Fitting a minibinder to a thioredoxin domain-containing protein

A phenylalanine ends the chain of this target, a thioredoxin domain-containing protein from Alphaproteobacteria. It lies just past a helix and near a valine-rich strand, and together these form the site for a 69-residue minibinder. Every structure and binding outcome here is computed rather than measured.

Target sequence: MLKRFTAIFVFILATVGLSTNAQARSDEIYGFMSWDAAAVQAAIVNGEQVVVNVWAEWCPSCRAQRKTLHAVLQQNPDAYADVKVFAINIDDRPRPQQVGSHRISGSAARTTLIFFNGGVEVAVYGGQQAGQIADLLSF

Starting binder: QQVYIYNAKGLPENATPTTKRKLERLLRILEKWEKNGNYPDGIVIYGGEEAFERYLELLRRKKKKKKKQ

Modelled complex:
Amino acid sequence: MLKRFTAIFVFILATVGLSTNAQARSDEIYGFMSWDAAAVQAAIVNGEQVVVNVWAEWCPSCRAQRKTLHAVLQQNPDAYADVKVFAINIDDRPRPQQVGSHRISGSAARTTLIFFNGGVEVAVYGGQQAGQIADLLSF
Amino acid sequence: QQVYIYNAKGLPENATPTTKRKLERLLRILEKWEKNGNYPDGIVIYGGEEAFERYLELLRRKKKKKKKQ
């Protein structure tokens, strides 16, 4: 009786709360902005430092990459105060087809960060170490 | 582990000195990663033709180091 009741309670809280707010909560927790093509374009044209994260909920390495990026930003918040991070969940509709020179692949999620800084664009795929992300924030 | 591919889309010839310096710094970061054996599964740099040739040279040096035993 107690085991069944506890399992049902935990399951209900996890599925309902998480599925309803999961996407908005992780972007909010990490301080990643929702995709805004005009804001991104303006920031890039102004020479601002922009990071674009292309991810999906079903992609474990994507989730790990986001966590690592957030951890790096938190290690030196003053140095990164002007870094703008935008997220693209590839399951969102509508989905951008392209960011800068990078084409967004349809059904194949890639663990992707795109760094824009001073007229330079670099995309990295797969998981990165924290030091690699910090390096790409400092060029 | 797979490395690479650089897209050969070049910077405009009138790229600012600031943009060229940032590209050079990025290439030095790639050299550091190759030296340490720590690179991502794939990287694409949207830069000038000179930057692409330097990146290919870094990859060639890695292949040469791997053949030395």

The binder's first helix lies against the target's Val122, Asp135 and Phe139, while its second strand pairs with the target's backbone from Glu121 to Tyr125. Mutations are always in the binder, and residues numbered above 100 are always the target's. Each mutant is made from and compared with the current lead, initially the starting binder.

What happens on changing Thr19 to Met and Tyr46 to Asn? The helical threonine hydrogen-bonds to the Gly118 backbone and touches Gly119, while the strand's tyrosine rests against Ser101 and Glu121. The pair is predicted to be harmless, and the lead stays. Met19 retains only the Gly119 contact and Asn46 only a backbone bond to Glu121, suggesting that the lost side-chain contacts are dispensable here.

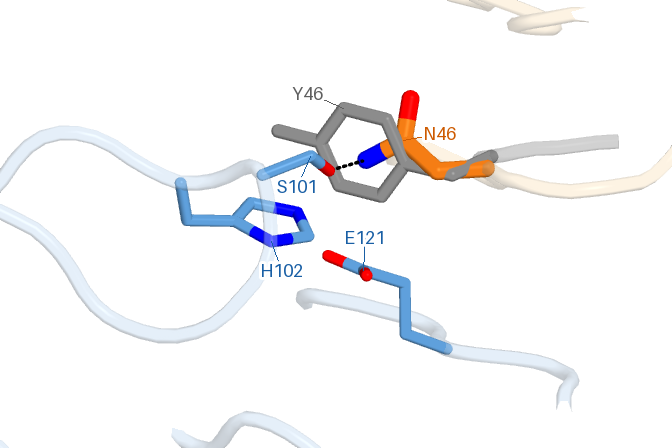
Tyr46 to Asn, with the old side chain gray, the new one orange and the target's Ser101, His102 and Glu121 blue. These views use one predicted model apiece and draw its polar contacts as dashes; the text goes by what most predictions agree on, which may be fewer bonds.

How about Leu26 to Phe, where the helix meets Val122 and Phe139, with Tyr46 to His beside Ser101 and Glu121? Predicted binding is about the same, so neither is kept. Phe26 touches the same partners, and His46 adds a hydrogen bond to His102. Contacts lost at binder Lys22 and Asp41 may offset that gain.

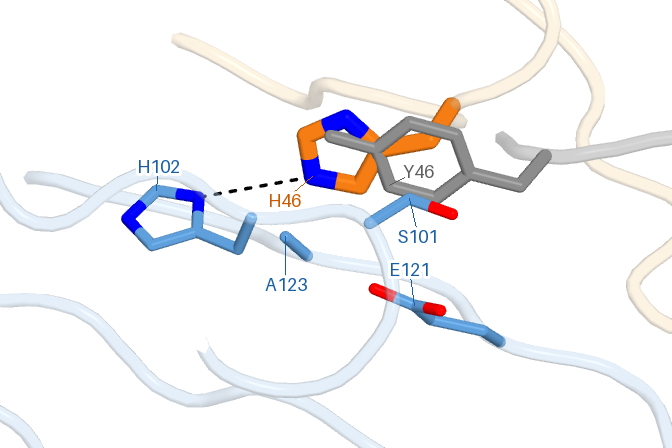
Tyr46 to His, with the target's Ser101, His102, Glu121 and Ala123.

Binder Arg25 leans on Phe139, while Val44 touches Tyr125 and pairs with the Ala123 backbone. What follows from Arg25 to Ile and Val44 to Tyr? The combination is computed to be neutral and is set aside. Ile25 still meets Phe139, and Tyr44 lies against His102 and Ala123 instead of Tyr125, perhaps an even trade.

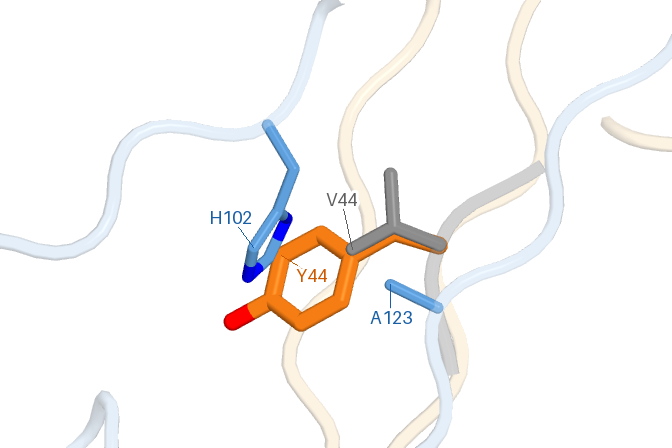
Val44 to Tyr near the target's His102 and Ala123, with the old binder laid onto the new pose.

What if Thr19 to Val, at the hydrogen bond to Gly118, accompanies Leu26 to Phe, against Val122 and Phe139? This mutant is predicted to bind more weakly. Phe26 keeps both partners, but Val19 has no hydroxyl and hardly reaches the target's loop. Since Phe26 is tolerated in another pairing, suspicion falls on valine. Methionine also lacks the bond, so the inferred difference is its ability to reach Gly119.

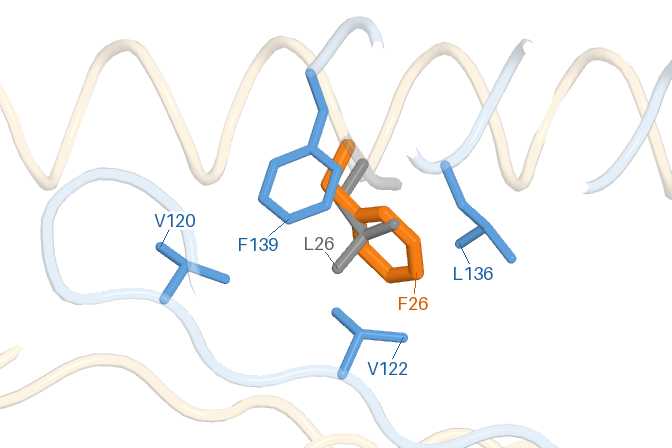
Leu26 to Phe among the target's Val120, Val122, Leu136 and Phe139.

In the binder's loop, Asn38 makes a backbone hydrogen bond to Gln132. How does Asn38 to Thr fare with Tyr46 to Arg, which replaces the ring against Ser101 and Glu121? Computed binding is essentially unchanged, as is the lead. Thr38 keeps the bond, but Arg46 loses Glu121 and the binder shifts. New contacts from its Val3, Ile5 and Tyr6 may compensate for reduced strand pairing.

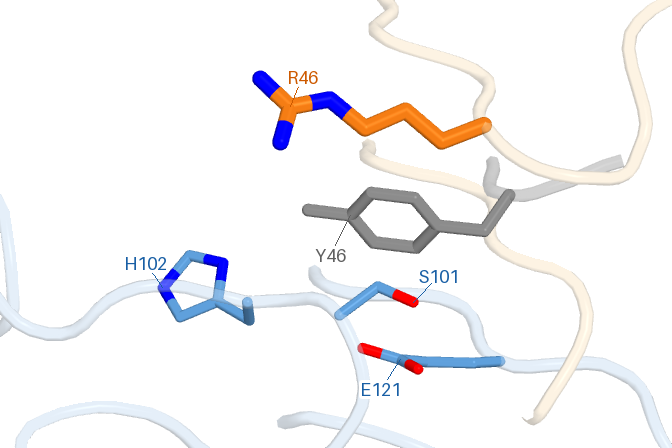
Tyr46 to Arg beside the target's Ser101, His102 and Glu121.

Binder Lys22 lies along Asn117, Gly118 and Phe139, hydrogen-bonding to the Phe139 backbone, and Ile45 touches Val122. What do Lys22 to Tyr and Ile45 to Leu do? They are computed to be unfavorable. Tyr22 keeps the packing without the bond, although binder Arg25 now supplies one, and Leu45 only grazes the target strand. Lysine may suit the negatively charged chain end better, or the looser strand packing may be responsible.

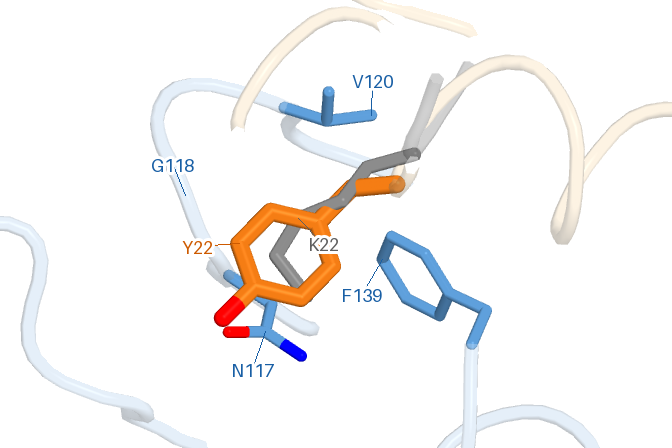
Lys22 to Tyr, with the target's Asn117, Gly118, Val120 and Phe139.

Further along the binder's helix, Ile29 touches Asp135 and Phe139, while Trp33 covers Gln132, Asp135 and Leu136 and hydrogen-bonds to the aspartate. What comes of Ile29 to Lys and Trp33 to Lys beside that acidic residue? The pair is predicted to be very harmful, and no reliable bound arrangement emerges. Any attraction to Asp135 probably fails to replace the lost nonpolar packing.

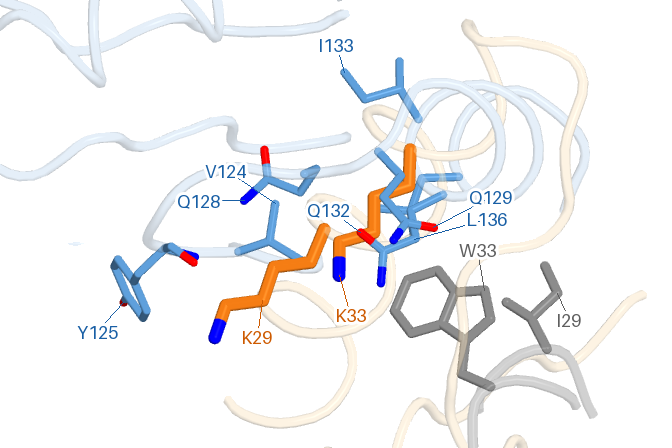
Trp33 to Lys and Ile29 to Lys, laid onto the earlier pose near the target's Val124, Gln132 and Leu136.

Both Arg25 and Ile29 of the binder touch Phe139, and the latter also meets Asp135. Where do Arg25 to Ala and Ile29 to Met leave the design? It is predicted to bind more weakly. Ala25 still contacts Phe139, but Met29 leaves the ring and lies against Asp135 and Leu136. Thinner cover over the phenylalanine is a plausible cause, and either mutation could contribute.

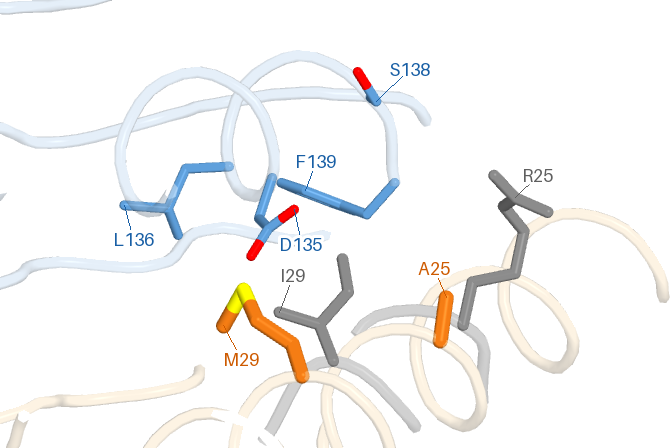
Ile29 to Met and Arg25 to Ala, with the target's Asp135, Leu136 and Phe139.

What about Thr19 to Val, beside Gly118 and Gly119, together with Asp41 to Pro, where the binder's strand touches Gly126? This is computed to be strongly unfavorable, leaving the binder's placement uncertain. Proline restricts the backbone and lacks an amide hydrogen, so it may disturb strand pairing on top of any cost from valine.

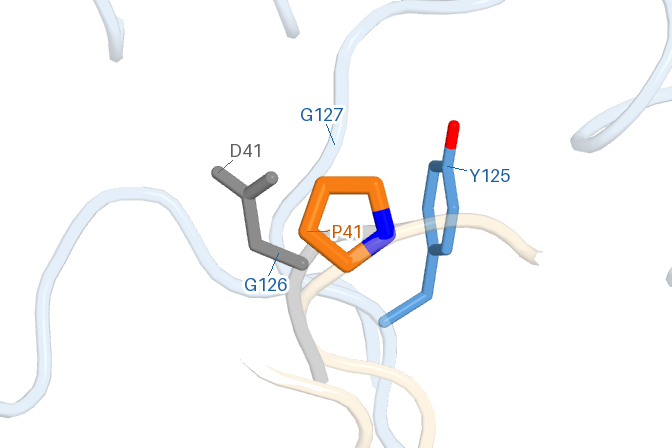
Asp41 to Pro beside the target's Tyr125, Gly126 and Gly127.

Binder Tyr39 only brushes Gln132 from the loop, and Gly42 pairs with the Tyr125 backbone. Do Tyr39 to Met and Gly42 to Ala make a difference? They are predicted to be harmless, though neither is carried forward. Met39 stays peripheral. Ala42 keeps the backbone bond and touches Tyr125 as binder Val44 loses that contact, so the changes may cancel.

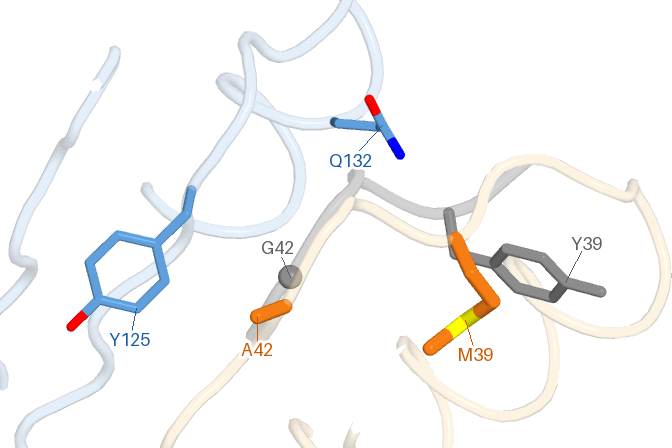
Gly42 to Ala and Tyr39 to Met, with the target's Tyr125 and Gln132.

How does the binder respond to Asn38 to Ile, at the backbone bond to Gln132, and Ile43 to Val, which shortens a side chain resting on Val122 and Val124? Predicted binding holds level, and the lead stands. Ile38 exchanges the bond for packing against Gln132, while Val43 scarcely reaches the target and binder Ile45 loses Val122. Either those strand contacts matter little or the loop makes up for them.

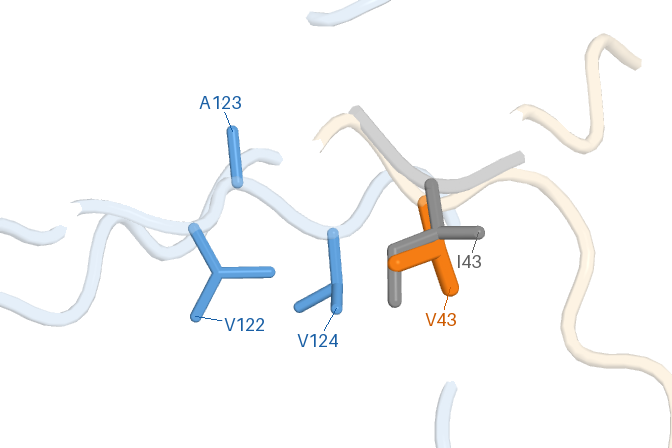
Ile43 to Val opposite the target's Val122, Ala123 and Val124.

What is the effect of Leu26 to Asn, against Val122 and Phe139, plus Tyr46 to Ser, against Ser101 and Glu121? The mutant is predicted to bind far more weakly, with no dependable model of the complex. Position 46 accepts a small polar asparagine in this same lead, so the likelier cause is a polar amide at 26 facing nonpolar partners, though serine may contribute.

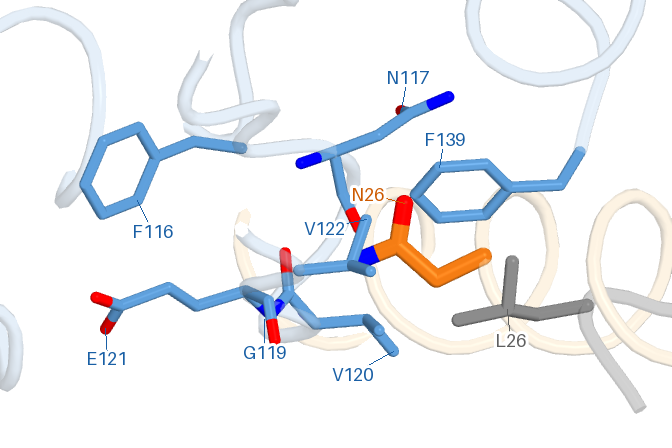
Leu26 to Asn, laid onto the earlier pose near the target's Val120, Val122 and Phe139.

Binder Val44 meets Ala123 and Tyr125, while Gly47, further along the strand, has no lasting target contact. What do Val44 to Tyr and Gly47 to Val bring? This mutant is predicted to bind more tightly and becomes the current lead. Tyr44 spans His102 and Tyr125 with its backbone bond intact, Val47 reaches Val120, and binder Tyr46 gains a hydrogen bond to His102. Broader packing along the strand probably helps, but the earlier neutral mutant also contains Tyr44, so tyrosine alone cannot be credited.

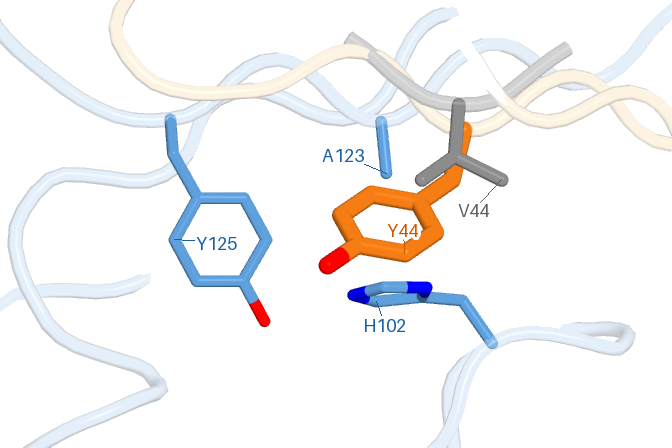
Val44 to Tyr, with the target's His102, Ala123 and Tyr125.

In this lead, Asp41 pairs with the Tyr125 backbone and touches Gly126, while Tyr44 lies against His102 and Tyr125. How do Asp41 to Glu and Tyr44 to Lys compare? They are computed to be highly unfavorable, and the binder cannot be placed with confidence. Valine and tyrosine both offer nonpolar surface at 44, so a charge may fit poorly there, although the longer acid at 41 could also matter.

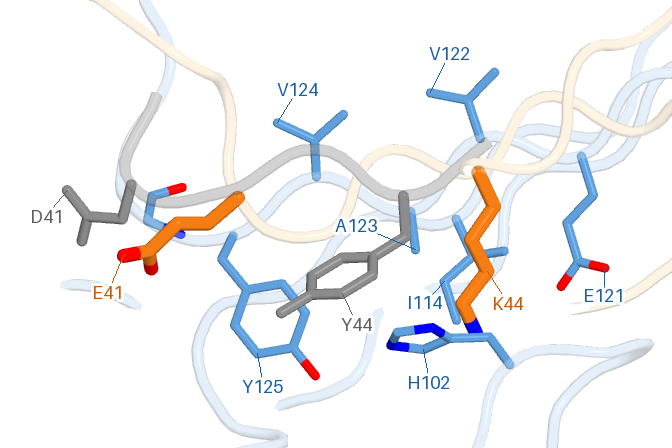
Tyr44 to Lys and Asp41 to Glu, laid onto the earlier pose near the target's His102, Tyr125 and Gly126.

And Gly10 to Lys, in a loop with no steady hold on the target, combined with Ile29 to Asn, against Asp135 and Phe139? The pair is predicted to be severely harmful, with no trustworthy bound structure. As with lysine and methionine at 29, losing isoleucine's fit against Phe139 is a reasonable explanation. Replacing a flexible glycine could also strain the binder's loop.

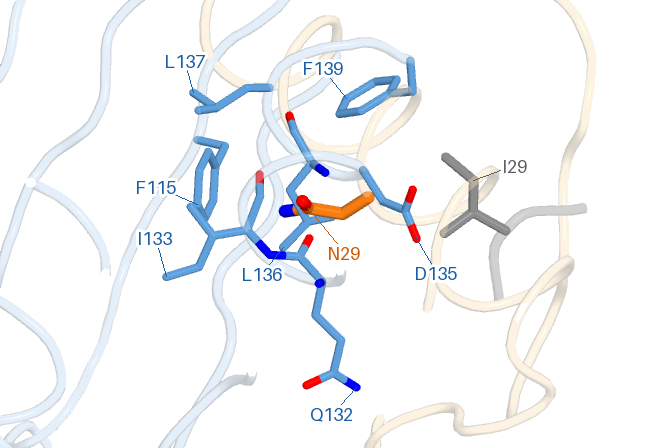
Ile29 to Asn, laid onto the earlier pose near the target's Asp135, Leu136 and Phe139.

Binder Pro12 sits in a loop against the target's own Ile44 and Val45, away from the main site, and binder Asn38 makes its backbone bond to Gln132. What results from Pro12 to Met and Asn38 to Ile? The combination is predicted to be helpful, and both enter the current lead. Met12 has no persistent target contact, while Ile38 rests against Gln132. These contacts do not readily explain the gain, and Ile38 also appears in a neutral mutant.

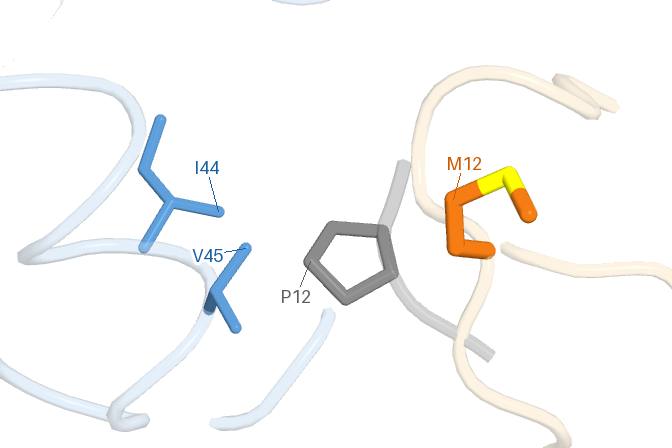
Binder Pro12 to Met, with the target's Ile44 and Val45.

Binder Ile38 now touches Gln132, and Tyr46 lies against Ser101, His102 and Glu121, hydrogen-bonding to the histidine. What happens with Ile38 to Leu and Tyr46 to Gln? Binding is predicted to be far weaker. Leu38 trades packing for a backbone bond to Gln132, and Gln46 keeps Ser101 and the Glu121 backbone bond but loses His102. The ring may matter more in this lead than in the starting binder, but the change at 38 could equally be responsible.

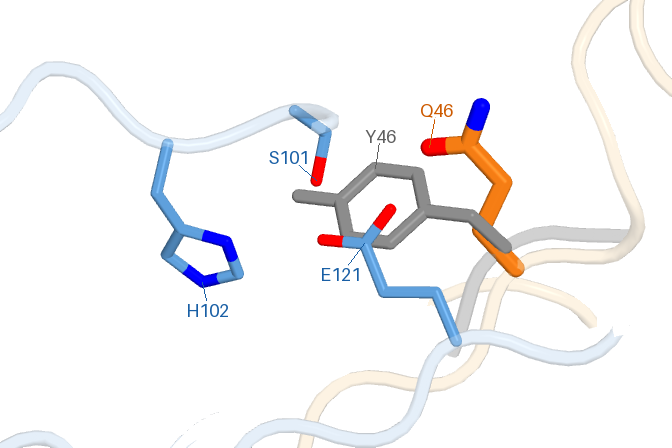
Tyr46 to Gln beside the target's Ser101, His102 and Glu121.

Binder Leu11 skims Ser101 and Glu121 from its loop, and Lys32 forms a salt bridge from the helix to Asp135. What do Leu11 to Tyr and Lys32 to Arg change? They are computed to be neutral and are not retained. Tyr11 remains marginal and Arg32 preserves the salt bridge, suggesting that either positive side chain serves.

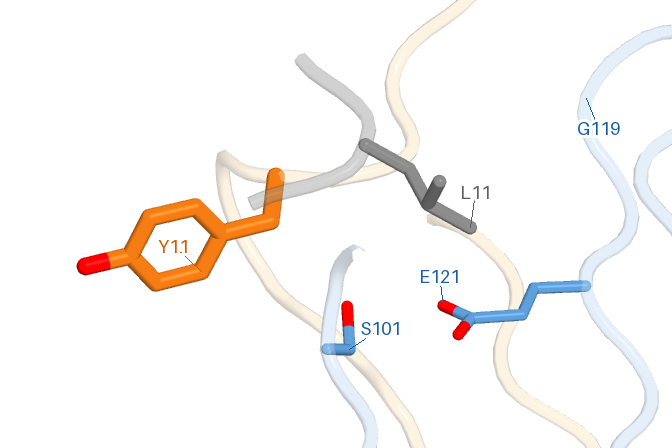
Leu11 to Tyr, with the target's Ser101, Gly119 and Glu121.

The best design overall carries Pro12 to Met, Asn38 to Ile, Val44 to Tyr and Gly47 to Val. It is predicted to bind far more tightly than the starting binder, with a confidently modelled interface.

Final binder: QQVYIYNAKGLMENATPTTKRKLERLLRILEKWEKNGIYPDGIYIYVGEEAFERYLELLRRKKKKKKKQ

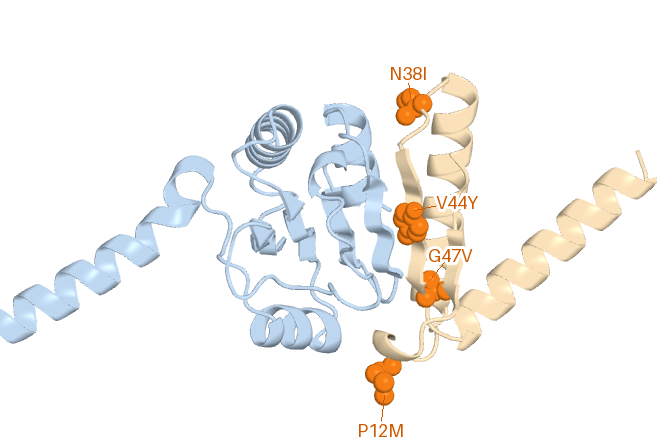
The whole final complex, with the target pale blue, the binder pale orange and side chains that differ from the start as orange spheres.

On the binder's helix, the predictions favor a nonpolar face against the target's Val122, Leu136 and Phe139: leucine or phenylalanine at 26, isoleucine at 29 and tryptophan at 33. Polar contacts border it, with Thr19 at Gly118, Lys22 at the target's chain end and a positive residue at 32 facing Asp135. On the binder's strand, they favor backbone pairing from Glu121 to Tyr125, supported by tyrosines at 44 and 46 around His102, isoleucine at 45 on Val122 and valine at 47 on Val120. In the loops, isoleucine at 38 against Gln132 is favored together with methionine at 12.

The predictions disfavor mutants with polar or charged residues at 26, 29 or 33, valine at 19, proline at 41, or lysine at 44 alongside glutamate at 41. They also caution against changing Ile38 and Tyr46 together in the final binder. Because the mutations come in pairs, each preference at a single position remains an inference.